# Mutating a nanobody against a HicB family antitoxin

The target is a HicB family antitoxin from a type II toxin-antitoxin system.

Target sequence: MKKYKIYFRINEYLMINNYEEIKGDLDSRVIAGKDEDDAISKLRKSLERYMKGTETRTYDLEIGSVEER

Starting nanobody, numbered sequentially: QVQLQESGGGLVQAGGSLRLSCAASGHTARIYAMGWFRQAPGKEREFVGAILWWSGITSYADSVKDRFTISRDNAKNTVYLEMNNLKPEDTAVYYCAAGGTFFSSWSSEGEYDYWGQGTQVTVSS

The two are predicted to dock like this:
């Protein structure tokens, strides 16, 4: 297992007639994984409860840089 | 790191339909959006539409709105462009693109890091 520092944003989309995108703040976490893809997959799973949408809102995870630690 | 391969192009009569595919391989976990662009002879490459890889949210250029549909199959790492009611002005090389870097605009080709080689679509009158 290697450690990866993953930079990301959780973006919000308002689904009223046309979508409107609201960029989240830049955040980061250190995640252990076999490789970068595995670490990103684990990050997505750990964030699921913060990304639950509603009828008019949905969320998406935007991955930025990934640094091996 | 990401490789994209378009398929499904060809010759079609005006009013007809065609479905393009774009298969992604490599390090796809970083993909945020997949876009479709097209370039007619003598013109600059223009935005057709895009889909957010994980959420499925789509956006389209006005010229193709209501005629084209983008969908995805995450199990196959593939996006599709379904083109209906095709017109001669839709004739172009169609490119698939993928972006994983923080986006400021979905319609800006400079935001997409990875590109396919393109597939020709020709719409005859």
């Amino acid at each position: 297992m290697k450690k990866y520092k993953i930079y990301f944003r959780i973006n919000e989309y308002l689904m009223i007639n046309n979508y409107e995108e609201i960029k989240g703040d830049l955040d980061s976490r250190v995640i252990a994984g076999k490789d970068e893809d595995d670490a990103i997959s684990k990050l997505r799973k750990s964030l699921e409860r913060y990304m639950k949408g509603t009828e008019t809102r949905t969320y998406d995870l935007e991955i930025g840089s990934v640094e091996e630690r | 790191q990401v490789q994209l391969q378009e398929s499904g192009g060809g010759l079609v009569q005006a009013g007809g339909s065609l479905r393009l595919s774009c298969a992604a391989s490599g390090h796809t976990a970083r993909i945020y959006a997949m876009g479709w662009f097209r370039q007619a002879p003598g013109k600059e490459r223009e935005f057709v539409g895009a889909i957010l890889w994980w959420s499925g949210i789509t956006s389209y250029a006005d010229s193709v709105k209501d005629r084209f549909t983008i969908s995805r199959d995450n199990a196959k790492n593939t996006v599709y462009l379904e083109m209906n009611n095709l017109k001669p002005e839709d004739t172009a090389v169609y490119y698939c693109a993928a972006g994983g870097t923080f986006f400021s605009s979905w319609s800006s080709e400079g935001e997409y890091d990875y590109w396919g080689q393109g597939t020709q679509v020709t719409v005859s009158s």

All structures and binding effects here are computed predictions, however plausible they look.

## 1. I57R and T101S

In the binder, I57 (CDR2) rests against target Y13, Y19 and T58, while T101 (CDR3) grazes target E62. This pair produces essentially unaltered predicted binding. The mutant has no reliable pose to explain why, and the starting design remains the parent sequence.

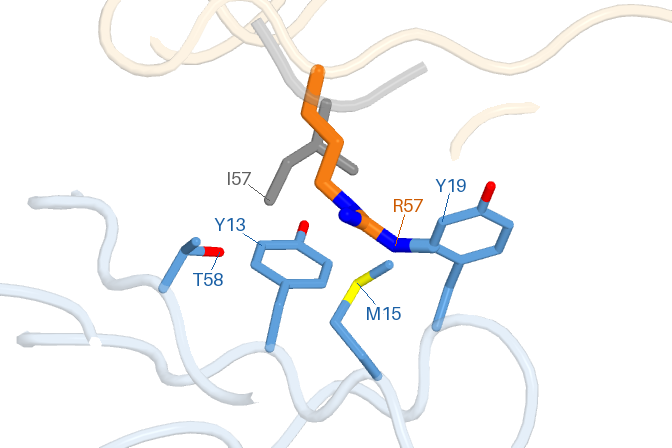
I57R near target Y13, M15, Y19 and T58, with the old side chain gray, the new one orange and target residues blue. Each close-up shows one of several predicted models, with close polar atoms joined by dashes; the text goes by what most predictions agree on, which may be fewer bonds.

## 2. I31A

I31, in CDR1, only brushes target R44. The mutation is predicted to be affinity-lowering and is dropped. The pose is uncertain, but the larger side chain may help shape the loop.

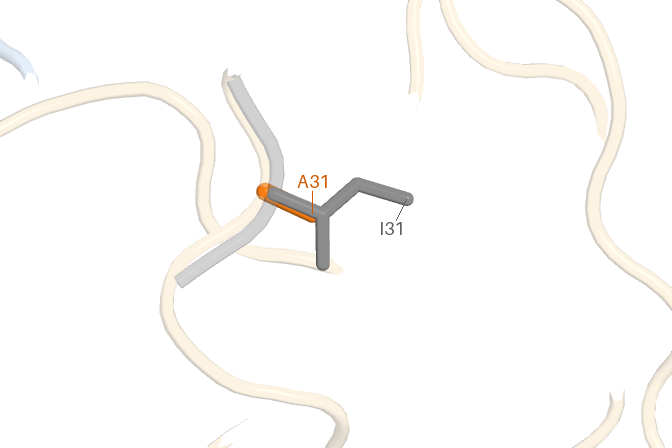
I31A, with no target residue close enough to draw.

## 3. S55T, I57F and F103P

S55 hydrogen-bonds to target D60, I57 lies against the target tyrosines, and F103 makes backbone hydrogen bonds with target K23 and E62. Carrying these mutations, the binder is predicted to bind worse than the parent sequence. No trustworthy pose emerges. Proline restricts the backbone and lacks an amide hydrogen, making it a suspect, though it isn't tested alone.

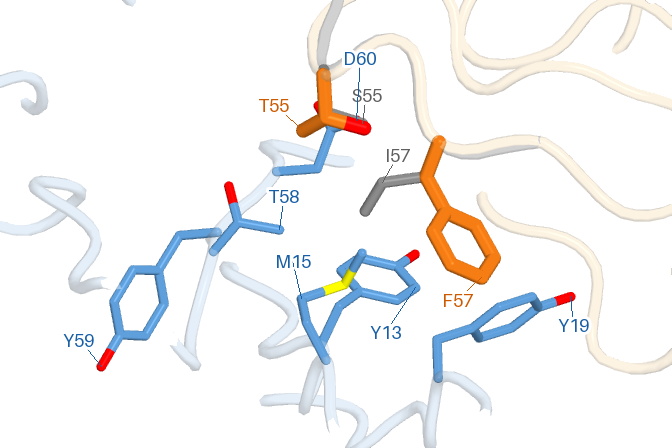
I57F and S55T laid onto the earlier pose, near target Y13, Y19, T58 and D60.

## 4. T101G

T101 makes only glancing contact with target E62. Replacing it produces tighter predicted binding, and this mutant becomes the parent sequence. G101 forms a backbone-to-backbone hydrogen bond with target I63. Removing the side chain probably lets CDR3 approach that strand more closely.

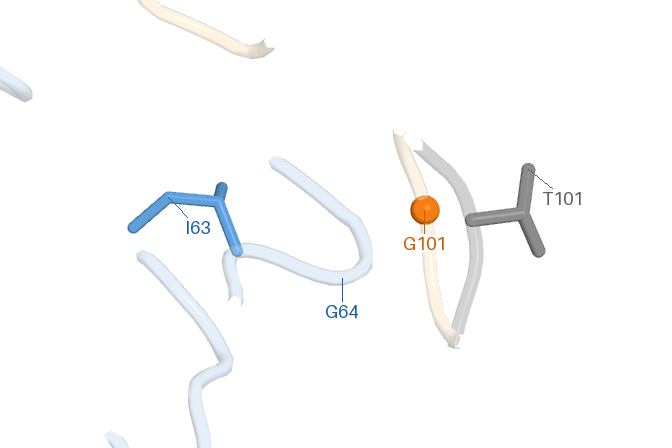
T101G beside target I63 and G64.

## 5. W54S, G99A and F102Y

W54 leans on target R44, G99 has no lasting contact, and F102 nestles among target F8, R9, L26 and E62 to G64. The combination comes out as affinity-lowering in the prediction and is discarded. Without a dependable pose or separate tests, no single mutation can be blamed.

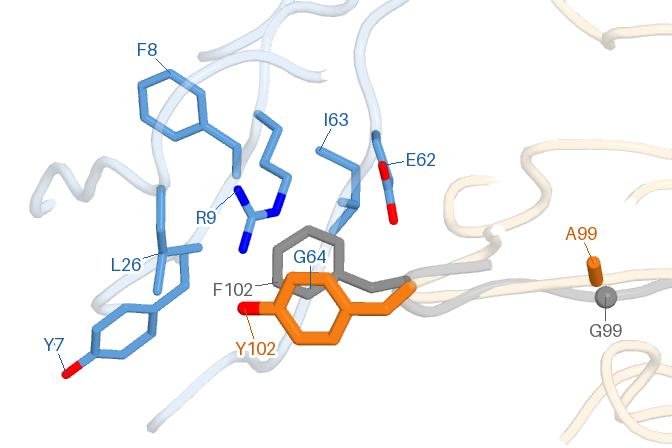
F102Y and G99A, with target F8, R9, L26 and E62 to G64.

## 6. W53R and W54S

W53 has no stable target contact, and W54 lies against target R44. With both replaced, the binder is predicted to bind better, so both are kept.

R53 now packs against target R44 despite their like charges, and S54 makes a backbone hydrogen bond with target D60. CDR1 also gains backbone hydrogen bonds, from T28 and A29 to target D37 and from A29 to target R44, although H27 and Y32 lose bonds. Shedding two bulky rings may let both loops settle differently.

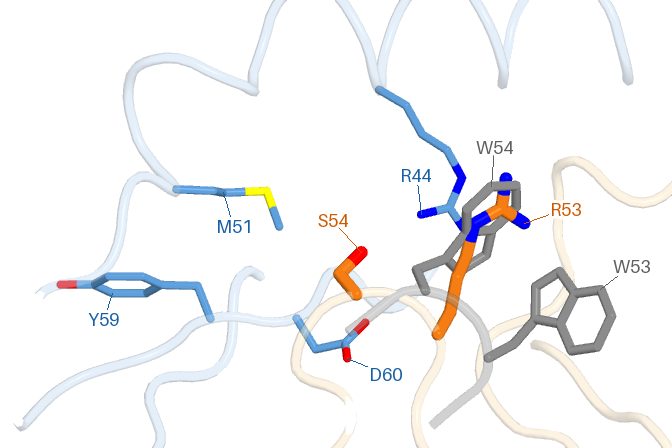
W54S and W53R near target R44, M51, Y59 and D60.

## 7. T28K, I57L and F103Y

T28 bonds through its backbone to target D37, as F103 does to target K23 and E62. I57 touches target Y13, M15, Y19 and T58. The changes produce weaker predicted binding and are not retained.

Y103 keeps its bonds, but L57 leaves target T58 and K28 scarcely reaches target D37. A29 and I31 also lose backbone bonds to the target helix, suggesting that CDR1 is disturbed.

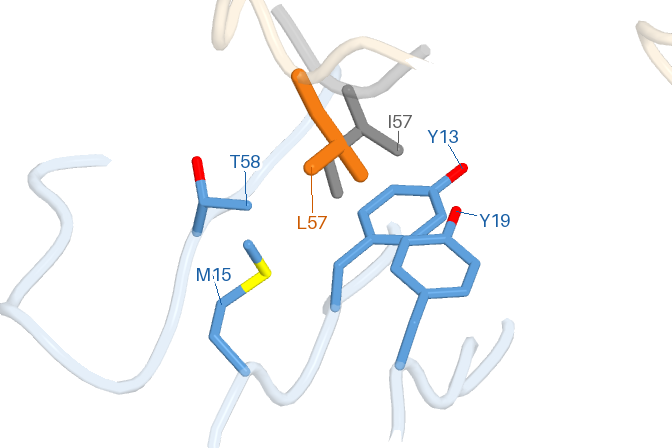
I57L near target Y13, M15, Y19 and T58.

## 8. F102L

The ring of F102 sits among target F8, R9, L26, E62, I63 and G64. This mutation is predicted to be strongly affinity-lowering, so phenylalanine stays. L102 loses touch with target F8, L26 and I63, and binder R30 loses its bond to the target I63 backbone. Hydrophobicity alone seems insufficient here, and a broad, flat ring may be what matters.

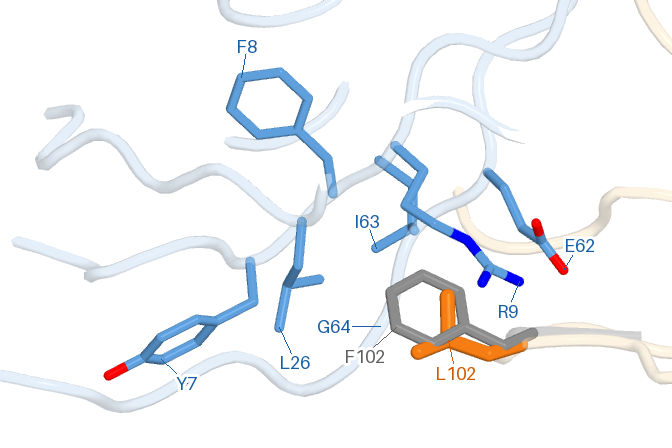
F102L with target F8, R9, L26 and E62 to G64.

## 9. A29G and S54Q

A29 packs against target D37 and I40, and S54 against target D60. Carrying this pair, the binder is expected to bind worse than the parent sequence, which stands. Both positions keep their backbone hydrogen bonds but lose that packing, while binder R30 lets go of target I63 and G64. Close fit of small side chains probably counts alongside the bonds.

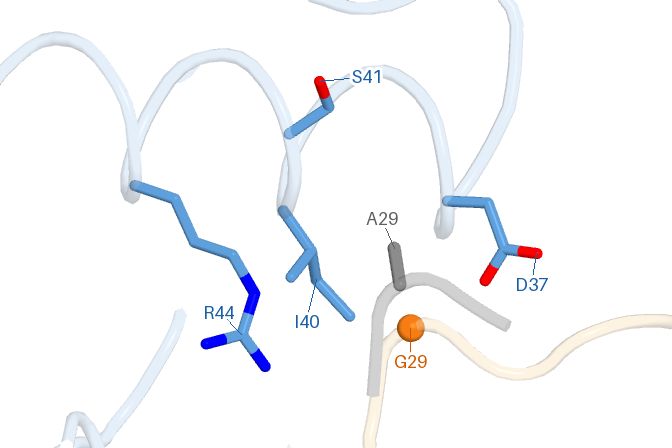
A29G beside target D37, I40, S41 and R44.

## 10. T28S, R30D and G100D

T28 bonds to target D37, and G100 has no steady partner. R30 forms a salt bridge with target E36 and bonds to the target backbone at I63 and G64. The mutations produce much weaker predicted binding and are dropped. There is no credible pose, but aspartate facing target E36 would plausibly turn attraction into repulsion.

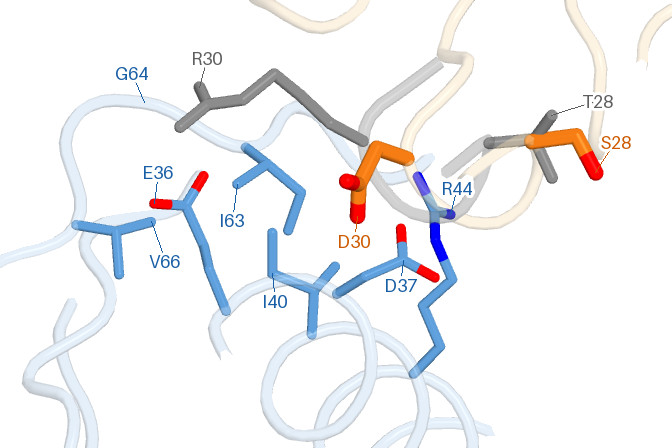
R30D and T28S laid onto the earlier pose, near target E36, D37, I63 and G64.

## 11. H27K, L52G and F102Y

H27 rests on target D37, L52 on target Y13 and D60, and F102 in its patch around target F8 and L26. This set is predicted to be affinity-enhancing and becomes the parent sequence.

K27 adds a salt bridge with target D35, and Y102 shifts to target K23 and E62. G52 hardly touches the target, but may make room for S55, which gains a backbone bond to target T58. F102Y also appeared in the unfavorable mutant 5, so context may matter.

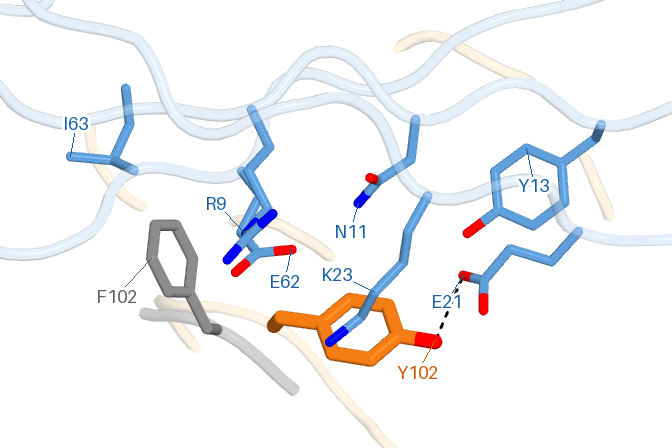
F102Y near target R9, N11, E21, K23 and E62.

## 12. I57L and W106F

I57 contacts target Y13, M15, Y19 and T58, while W106 skims target Y13. With these mutations, the binder is modelled as binding worse, and neither is kept. L57 holds only the tyrosines, F106 has no persistent contact, and binder S55 slips off target Y59. Thinner packing is a possible cause.

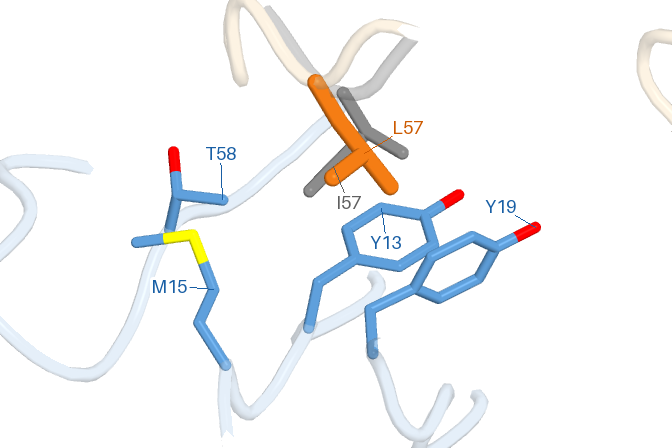
I57L beside target Y13, M15, Y19 and T58.

## 13. I57L, G99A and F103A

I57 has the same partners as before, while neither G99 nor, by now, F103 holds a steady target contact. Together the mutations produce much tighter predicted binding, and all are carried forward.

The contacts don't explain this. L57 again holds only target Y13 and Y19, neither alanine engages the target, and the K27 salt bridge disappears. Since I57L also featured in unfavorable mutants, the alanines may be helping CDR3 adopt a suitable shape.

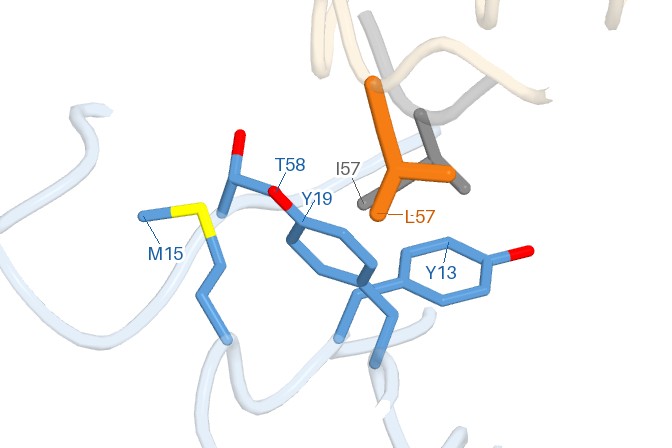
I57L with target Y13, M15, Y19 and T58.

## 14. A29N, S54L and G101R

All three binder residues make backbone hydrogen bonds: A29 with target D37 and R44, S54 with target D60, and G101 with target I63. The mutant is predicted to be sharply affinity-lowering and is set aside. Its pose is unresolved, but larger side chains could crowd these close approaches.

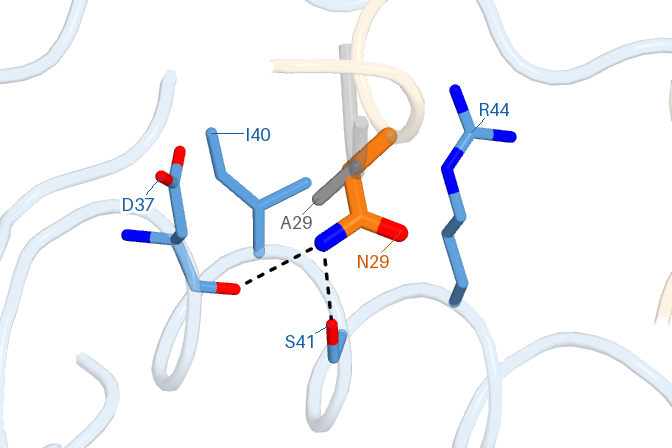
A29N near target D37, I40, S41 and R44.

## 15. G26S, S54I and Y102R

G26 grazes target D37, and S54 bonds to target D60. Y102 now hydrogen-bonds to target E21 and packs against target E21 and E62. Carrying these changes, the binder is predicted to bind far worse than the parent sequence, which stays. No convincing pose is found. Losing the ring at 102 or adding bulk at 54 could be responsible.

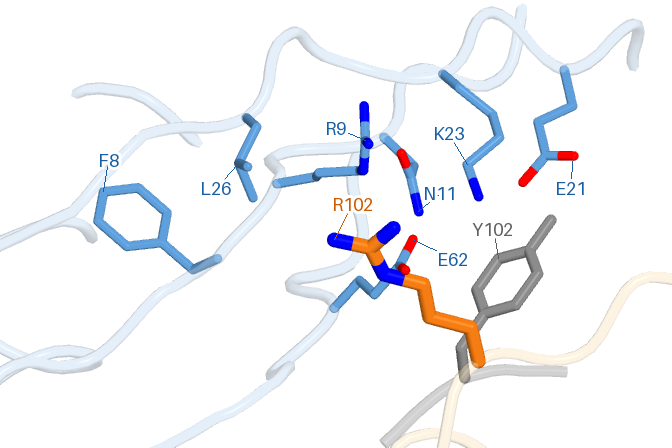
Y102R laid onto the earlier pose, near target E21, K23 and E62.

## 16. A29P, G52N and R53K

A29 sits against the target helix at D37 and I40, G52 just reaches target D60, and R53 contacts target R44 and D60. The changes produce much weaker predicted binding and are discarded. With no firm pose, one guess is that proline disrupts the backbone bonding at position 29.

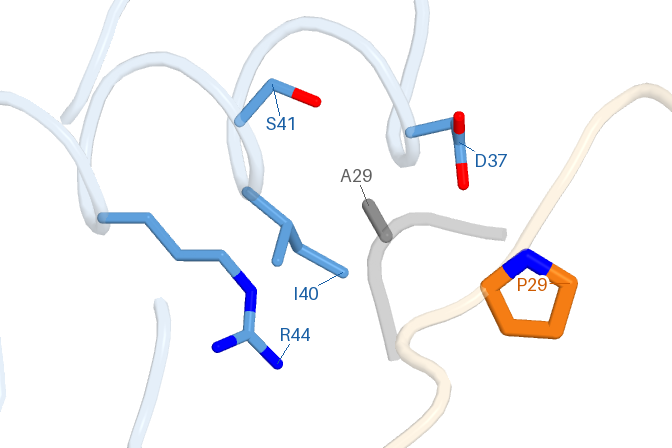
A29P laid onto the earlier pose, near target D37, I40, S41 and R44.

## 17. G52I, R53A and L57I

G52 lightly touches target D60, R53 packs against target R44, and L57 covers target Y13 and Y19. This mutant is predicted to be strongly affinity-lowering and is not kept. The pose is unreliable, though isoleucine may crowd CDR2 and alanine would give up the arginine's packing.

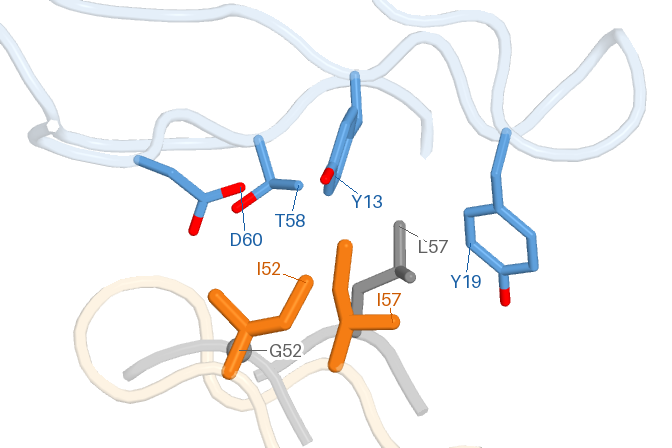
L57I and G52I near target Y13, Y19, T58 and D60.

## What the predictions favor

Mutant 13 is the best overall, with a confidently modelled interface and far better predicted binding than the start. It carries H27K, L52G, W53R, W54S, I57L, G99A, T101G, F102Y and F103A.

Final sequence: QVQLQESGGGLVQAGGSLRLSCAASGKTARIYAMGWFRQAPGKEREFVGAIGRSSGLTSYADSVKDRFTISRDNAKNTVYLEMNNLKPEDTAVYYCAAAGGYASSWSSEGEYDYWGQGTQVTVSS

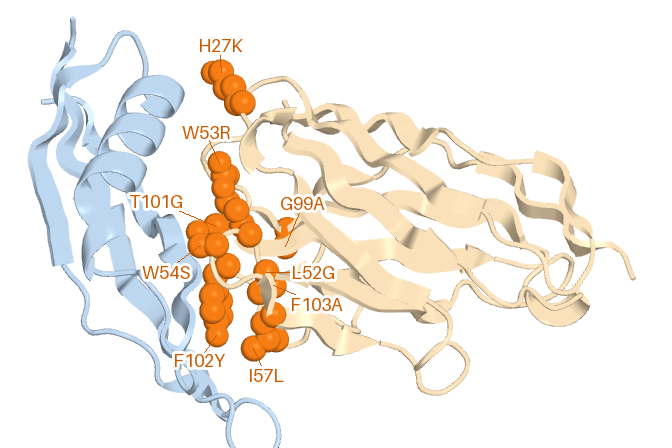
The final complex, with the target pale blue, the binder pale orange and changed side chains as orange spheres.

The predictions favor a binder whose backbone gets close to the target. In CDR1, residues 28, 29 and 31 bond to the target helix at D37 and R44, with alanine fitting well at 29. Binder R30 supplies a positive charge for target E36, and Y32 bonds to target N11 and Y13 while covering D60 to E62.

Along the target strand from T58 to G64, small binder residues are favored: serines at 54 and 55 and glycine at 101. Larger side chains sit beside them, with R53 against target R44, an aliphatic residue at 57 against target Y13 and Y19, and an aromatic ring at 102 against target E62.

Single mutations support glycine at 101 and argue against alanine at 31 and leucine at 102. Combined mutations suggest, less firmly, avoiding acid at 30, proline in the contact loops, and added bulk at 29, 54 or 101.